A binder at this site must grip a largely polar surface, where side chains and backbone groups on strands and loops could just as well hydrogen-bond to water. The surface belongs to a DUF1257 domain-containing protein from Eubacteriales, and the binder is a nanobody.

The target sequence is: MSHWSRVKTNINNMEILECAAKKLGCSISRNSTARGYKNMALKGEMVIAVPGSPYDVAVNRNEDGTLSLTTDWYLGYVAKVLGPDFGRLKQQYALEMARKRAAILGAAVTEETMSDGTVRMRIRGV

The starting nanobody is: QVQLQESGGGLVQPGGSLRLSCAASGTIVSSNKMGWYRQAPGKERELVASIYPDGRPYYAESVEGRFTISRDNVKNTLYLQMNSLKPEDTAMYYCRDENTDSWGQGTQVTVSS

Every structure here is a model, so each effect on binding is a prediction rather than a measurement. Residues are numbered sequentially along each chain, not by an antibody scheme. Each variant carries one mutation in the nanobody and is compared with the current lead, the best design so far, which at first is the starting sequence.

The nanobody's E98, in CDR3, hydrogen-bonds to the target's S32. Is E98Q predicted to help or hurt binding? It hurts badly, and the variant has no reliable modeled pose. Glutamine keeps the length of glutamate but not its charge, which suggests that the serine hydroxyl is better served by a carboxylate.

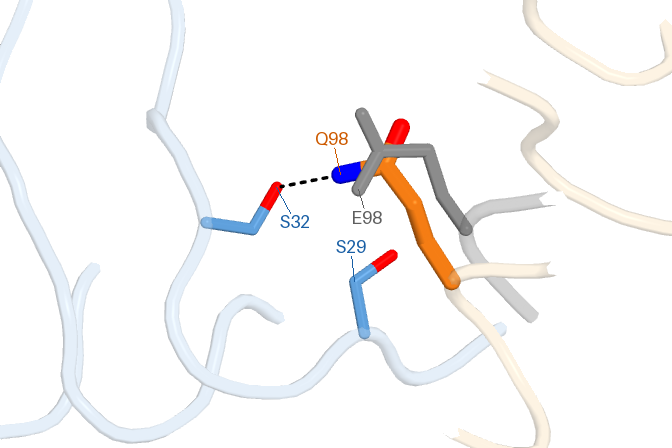
E98Q is shown near S29 and S32, with the old side chain gray, the new one orange and target residues blue. Only one of the repeated predictions is pictured each time, with dashes for its possible hydrogen bonds; some don't hold up in repeat predictions, and the text doesn't count them.

In CDR1, K33 hydrogen-bonds to the target's S32 and the backbone of T33. Does K33S undermine the current lead's predicted binding? Yes, severely, and the model cannot place the variant with confidence. Serine is uncharged and probably too short to reach the lysine's partners.

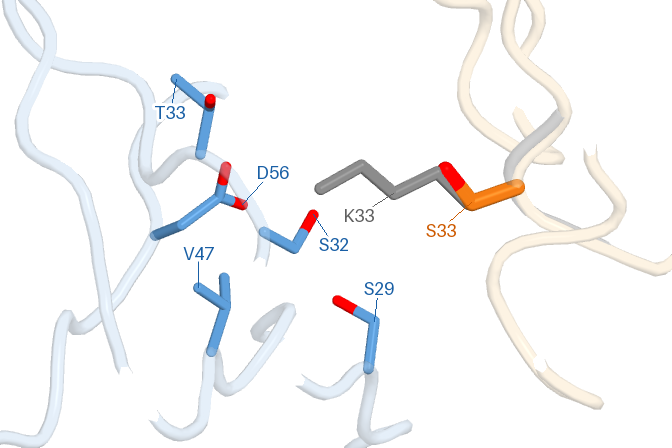
K33S, laid onto the earlier design's pose, is shown with target residues S29, S32 and T33.

R96, in CDR3, hydrogen-bonds to the target backbone at R30 and N31. Does R96W raise, lower or preserve predicted binding? It lowers it sharply, leaving the binding geometry uncertain. Backbone carbonyls welcome a flexible, positively charged donor, a role that a rigid indole probably cannot fill.

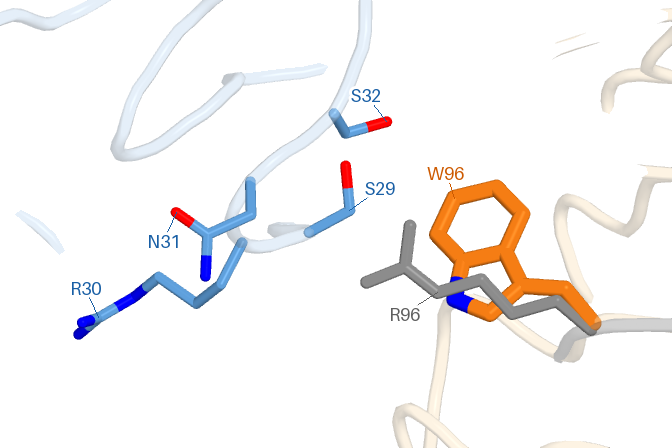
R96W, laid onto the earlier design's pose, is shown with target residues R30, N31 and S32.

K33R replaces the lysine that bonds to the target's S32 and T33 backbone. How should this variant rank against the current lead in predicted binding? Far below it, with no dependable pose. Arginine keeps the charge, so the site seems also to need the reach and compact tip of lysine.

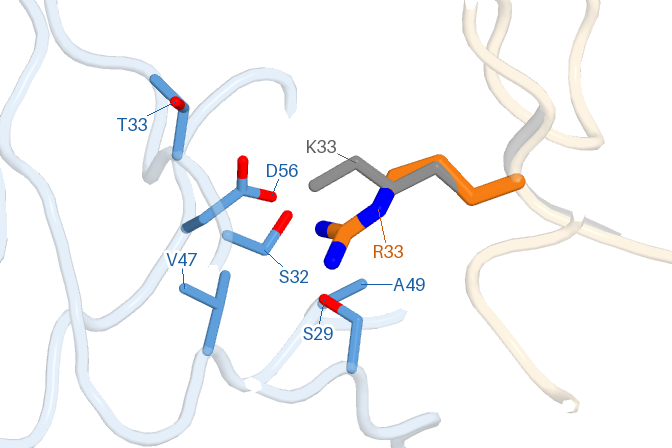
K33R, laid onto the earlier design's pose, is shown with target residues S32, T33 and D56.

Y52, in CDR2, both hydrogen-bonds to and packs against the target's R35 and D56. Is the Y52F variant expected to outperform the current lead at binding? No, it underperforms by a wide margin and finds no convincing pose. Only the hydroxyl is removed, so its bonds to these charged residues are probably essential.

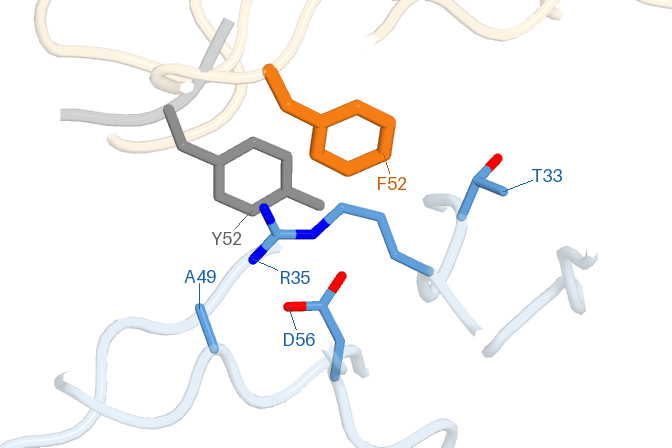
Y52F is shown beside target residues R35, A49 and D56.

Y58, also in CDR2, rests against the target's R35, N39 and A41. True or false: the Y58Q variant is predicted to bind better than the current lead? False, it does far worse, and its placement is unresolved. A flexible amide probably cannot replace the broad packing face of a ring.

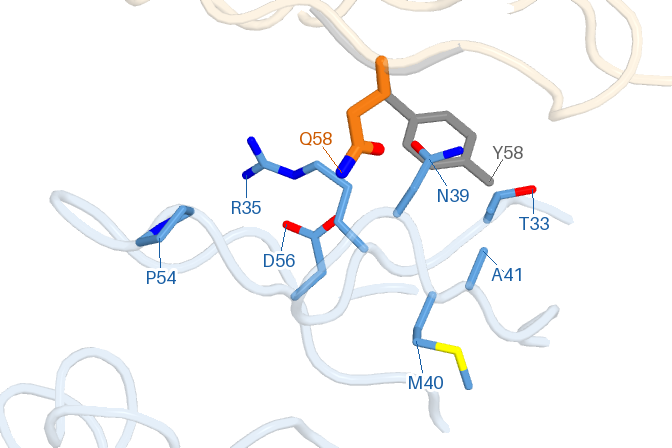
Y58Q, laid onto the earlier design's pose, is shown with target residues R35, N39 and A41.

R96H changes the arginine that bonds to the target's R30 and N31 backbone. Does it help or hurt in the model? It hurts greatly, and no trustworthy complex emerges. Histidine can donate a hydrogen bond, but it is shorter and usually neutral, so it may lack both the reach and the charge.

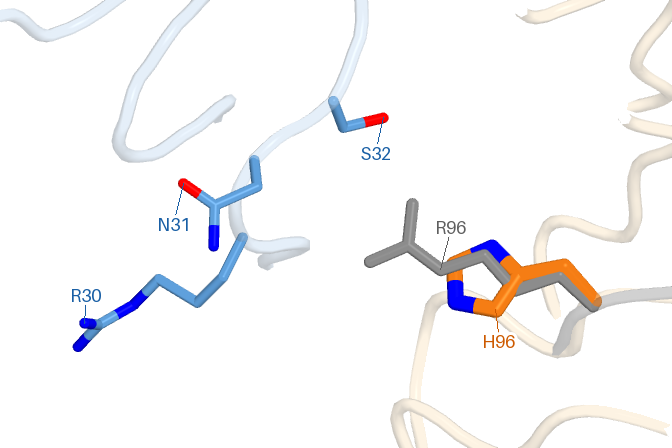
R96H, laid onto the earlier design's pose, is shown with target residues R30, N31 and S32.

E98N alters the glutamate that bonds to the target's S32. Does it undermine the binding expected of the current lead? Yes, heavily, and the pose becomes uncertain. Asparagine is shorter as well as neutral, but since glutamine also fares poorly, the missing charge is the simpler explanation.

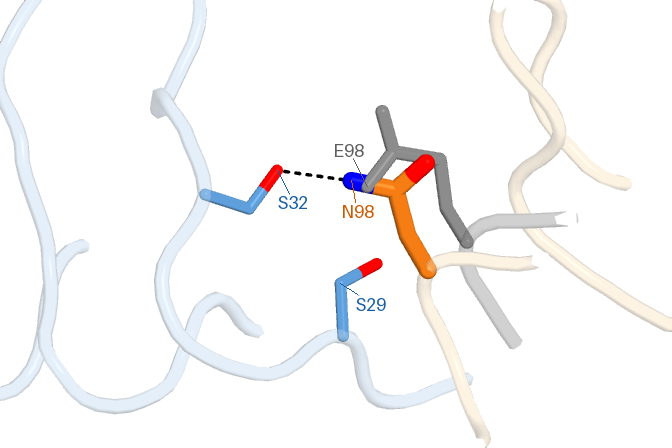
E98N is shown near target residues S29 and S32.

Y58E puts an acid in place of the ring that packs on the target's R35, N39 and A41. Does predicted binding rise, fall or hold? It falls steeply, with no credible pose. Glutamate could in principle pair with R35, but that possibility apparently does not make up for the lost ring.

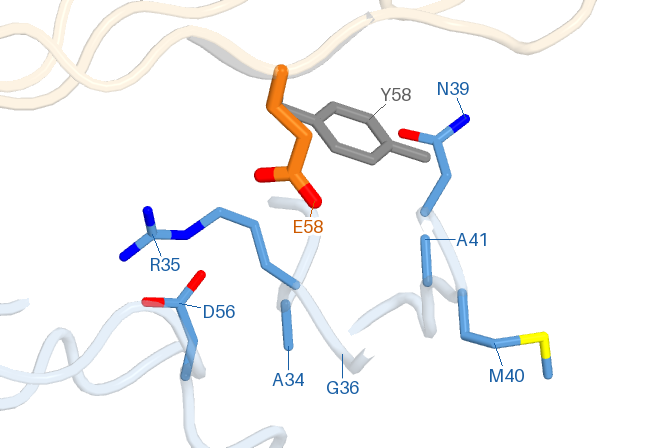
Y58E, laid onto the earlier design's pose, is shown with target residues R35, N39 and A41.

R96I substitutes a branched hydrocarbon for the arginine bonded to the target's R30 and N31 backbone. Where does this variant rank in predicted binding? Far below the current lead, without a settled position on the target. Isoleucine has no side-chain donor, so it probably leaves those backbone groups unpartnered.

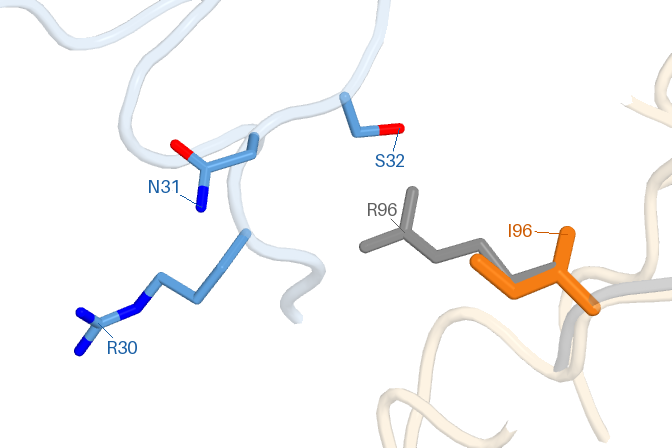
R96I, laid onto the earlier design's pose, is shown with target residues R30, N31 and S32.

Y58F removes the hydroxyl from the tyrosine lying against the target's R35, N39 and A41. Does this variant outperform the current lead in predicted binding? Yes, and it becomes the current lead. F58 packs on the same residues, so the contacts alone do not explain the gain. The ring appears to do the work, and the hydroxyl may cost more to strip of water than it repays.

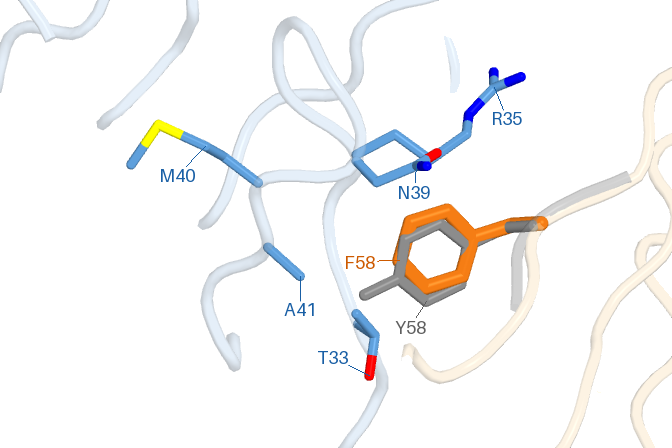
Y58F is shown beside target residues R35, N39 and A41.

R96K exchanges one positive side chain for another where the nanobody bonds to the target's R30 and N31 backbone. True or false: this variant would outperform the current lead in modeled binding? True, and the current lead now carries both Y58F and R96K. K96 keeps the backbone bonds. Elsewhere, K33 gains a hydrogen bond to the target's S29, while the target's N39 gains a bond from the Y59 backbone and packing from E61. The slimmer lysine may let the whole interface settle more closely.

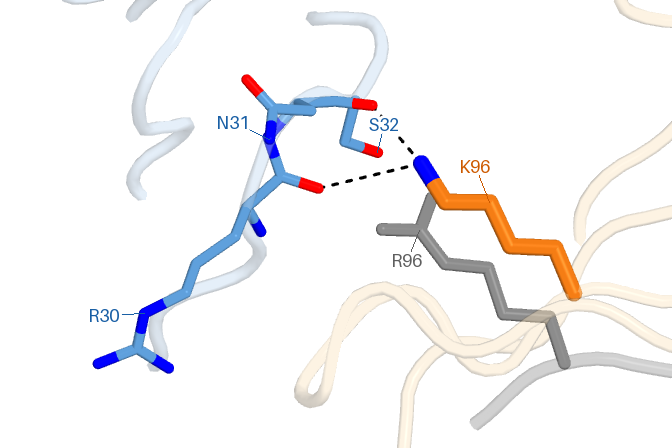
R96K is shown beside target residues R30, N31 and S32.

N99, in CDR3, only grazes the target's I28, S29 and R30. Is N99F expected to help or hurt binding? It hurts considerably. F99 merely brushes R30, and such faint contacts do not account for so large a loss. One possibility is that asparagine supports the loop shape that positions K96 and E98.

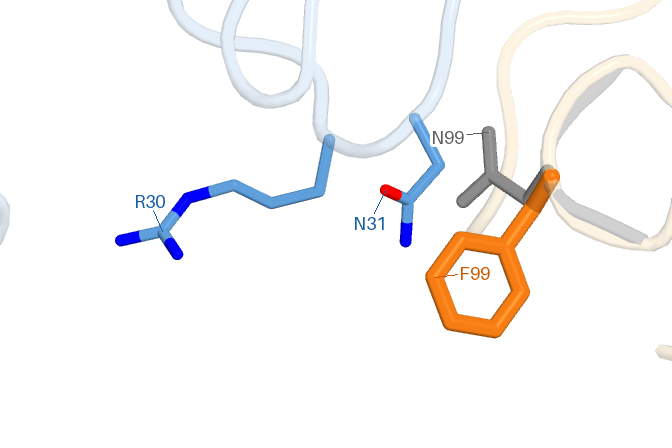
N99F is shown near target residues R30 and N31, with the old binder laid onto the new pose.

K96Y replaces the lysine that bonds to the target's R30 and N31 backbone. Does it undermine the current lead's computed binding? Yes, drastically, and the model offers no firm pose. Tyrosine has a donor, but a neutral hydroxyl on a stiff ring seems a poor substitute for a mobile ammonium group.

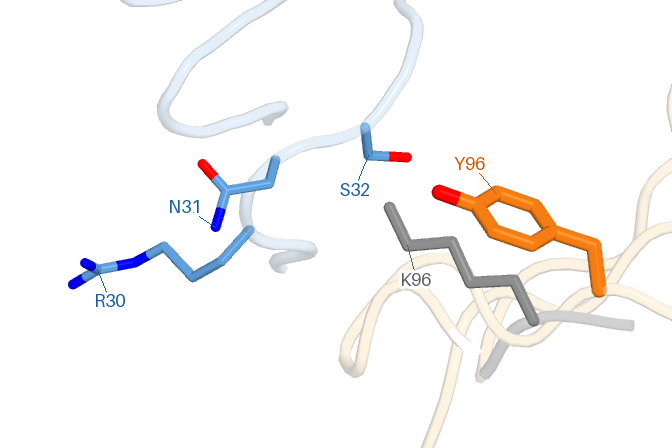
K96Y is shown beside target residues R30, N31 and S32.

F58Y restores the hydroxyl to the ring packed on the target's R35, N39 and A41, this time with K96 present. Does it raise, lower or preserve predicted binding? It lowers it. Y58 still packs on R35 and N39 and adds a hydrogen bond to the N39 backbone, but it loses A41, and the nanobody's E61 no longer packs on N39. The new bond apparently does not repay the lost packing, and phenylalanine is preferred with either arginine or lysine at 96.

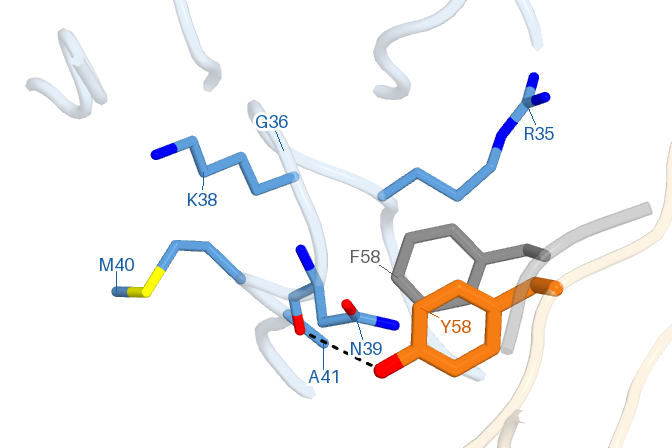
F58Y is shown beside target residues R35, N39 and A41.

In the current lead, E98 bonds to the target's S32 and also pairs backbone to backbone with R30. How should E98Q rank in predicted binding in this setting? Far below the current lead, again without a reliable pose. Glutamine could still offer the backbone bond, which points once more to the carboxylate.

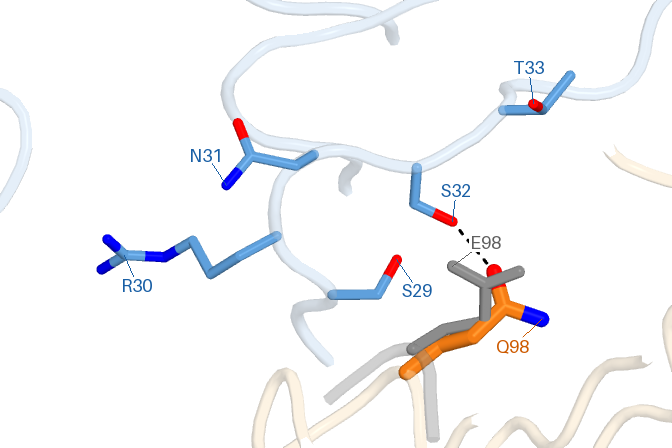
E98Q is shown beside target residues R30, N31 and S32.

Y52 now bonds to the target's R35 and D56 and packs on both, as well as on A49. Is the Y52Q variant predicted to outperform the current lead? No, it falls far short. Q52 retains only packing on R35, and the nanobody's K33 loses its bond to S29. Polarity alone seems insufficient without a ring to fill the space and aim the bonding group.

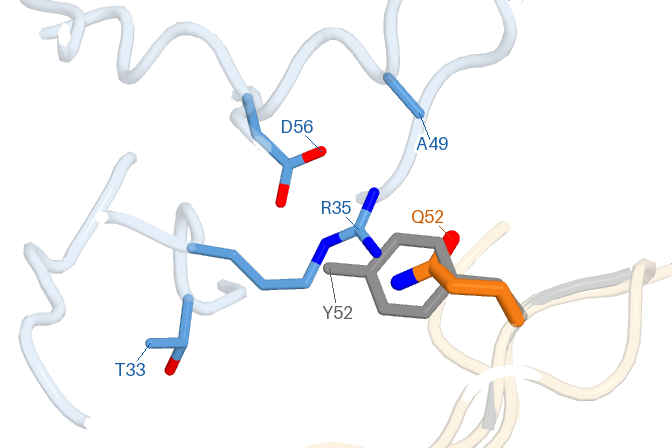
Y52Q is shown beside target residues R35, A49 and D56.

Y52W enlarges the ring that packs on the target's R35, A49 and D56 and bonds to the charged pair. True or false: this variant would beat the current lead in predicted binding? False, it does much worse and cannot be placed reliably. Tryptophan is bulkier, and its NH probably cannot stand in for a hydroxyl that both donates and accepts.

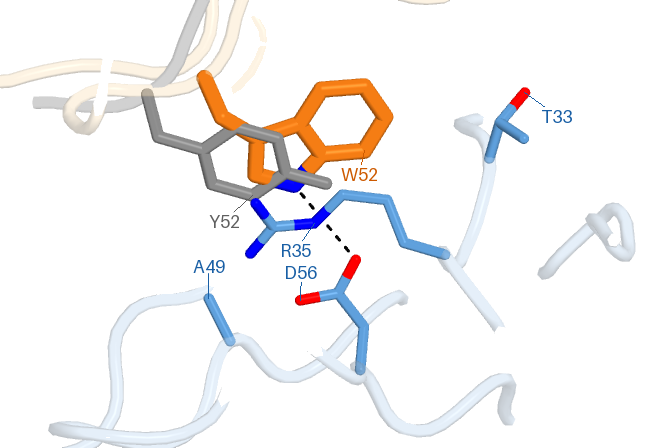
Y52W is shown beside target residues R35, A49 and D56.

K96Q puts a neutral amide in place of the lysine bonded to the target's R30 and N31 backbone. Does it help or hurt predicted binding? It hurts badly, leaving the pose in doubt. Glutamine is a flexible donor, so the result suggests that positive charge, perhaps along with extra reach, matters here.

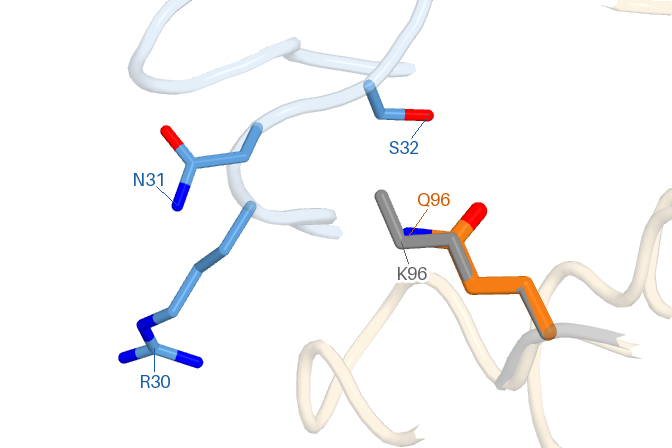
K96Q, laid onto the earlier design's pose, is shown with target residues R30, N31 and S32.

The best design overall carries Y58F and R96K. It has a confidently modeled interface and is predicted to bind far better than the starting nanobody.

Its sequence is: QVQLQESGGGLVQPGGSLRLSCAASGTIVSSNKMGWYRQAPGKERELVASIYPDGRPFYAESVEGRFTISRDNVKNTLYLQMNSLKPEDTAMYYCKDENTDSWGQGTQVTVSS

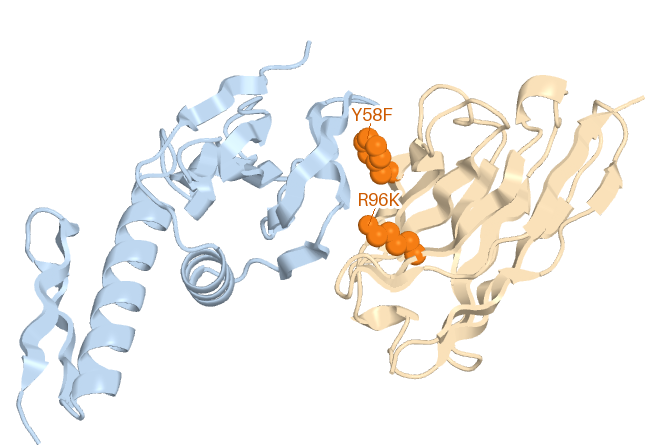
The final complex shows the target in pale blue, the binder in pale orange and the side chains that differ from the start as orange spheres.

Along the target's S29 to T33 stretch, the predictions favor charged hydrogen-bonding partners. These are lysine at nanobody position 33 for S29, S32 and the T33 backbone, glutamate at 98 for S32, and a long, positive side chain at 96, preferably lysine, for the R30 and N31 backbone.

Around the target's R35, they favor two different aromatic residues. Position 52 calls for tyrosine, whose hydroxyl can engage R35 and D56, while position 58 does best with phenylalanine packed on R35, N39 and A41. Further contacts, untested by mutation, come from the nanobody's L47 on the target's T33, from Y59, E61 and E64 on N39, and from D101 on N31.

The predictions argue against neutral residues at 96, amides at 98, nonaromatic polar residues at 58 and phenylalanine at 99. They also caution against replacing K33 or Y52, where even a close chemical relative brings a large modeled loss of binding.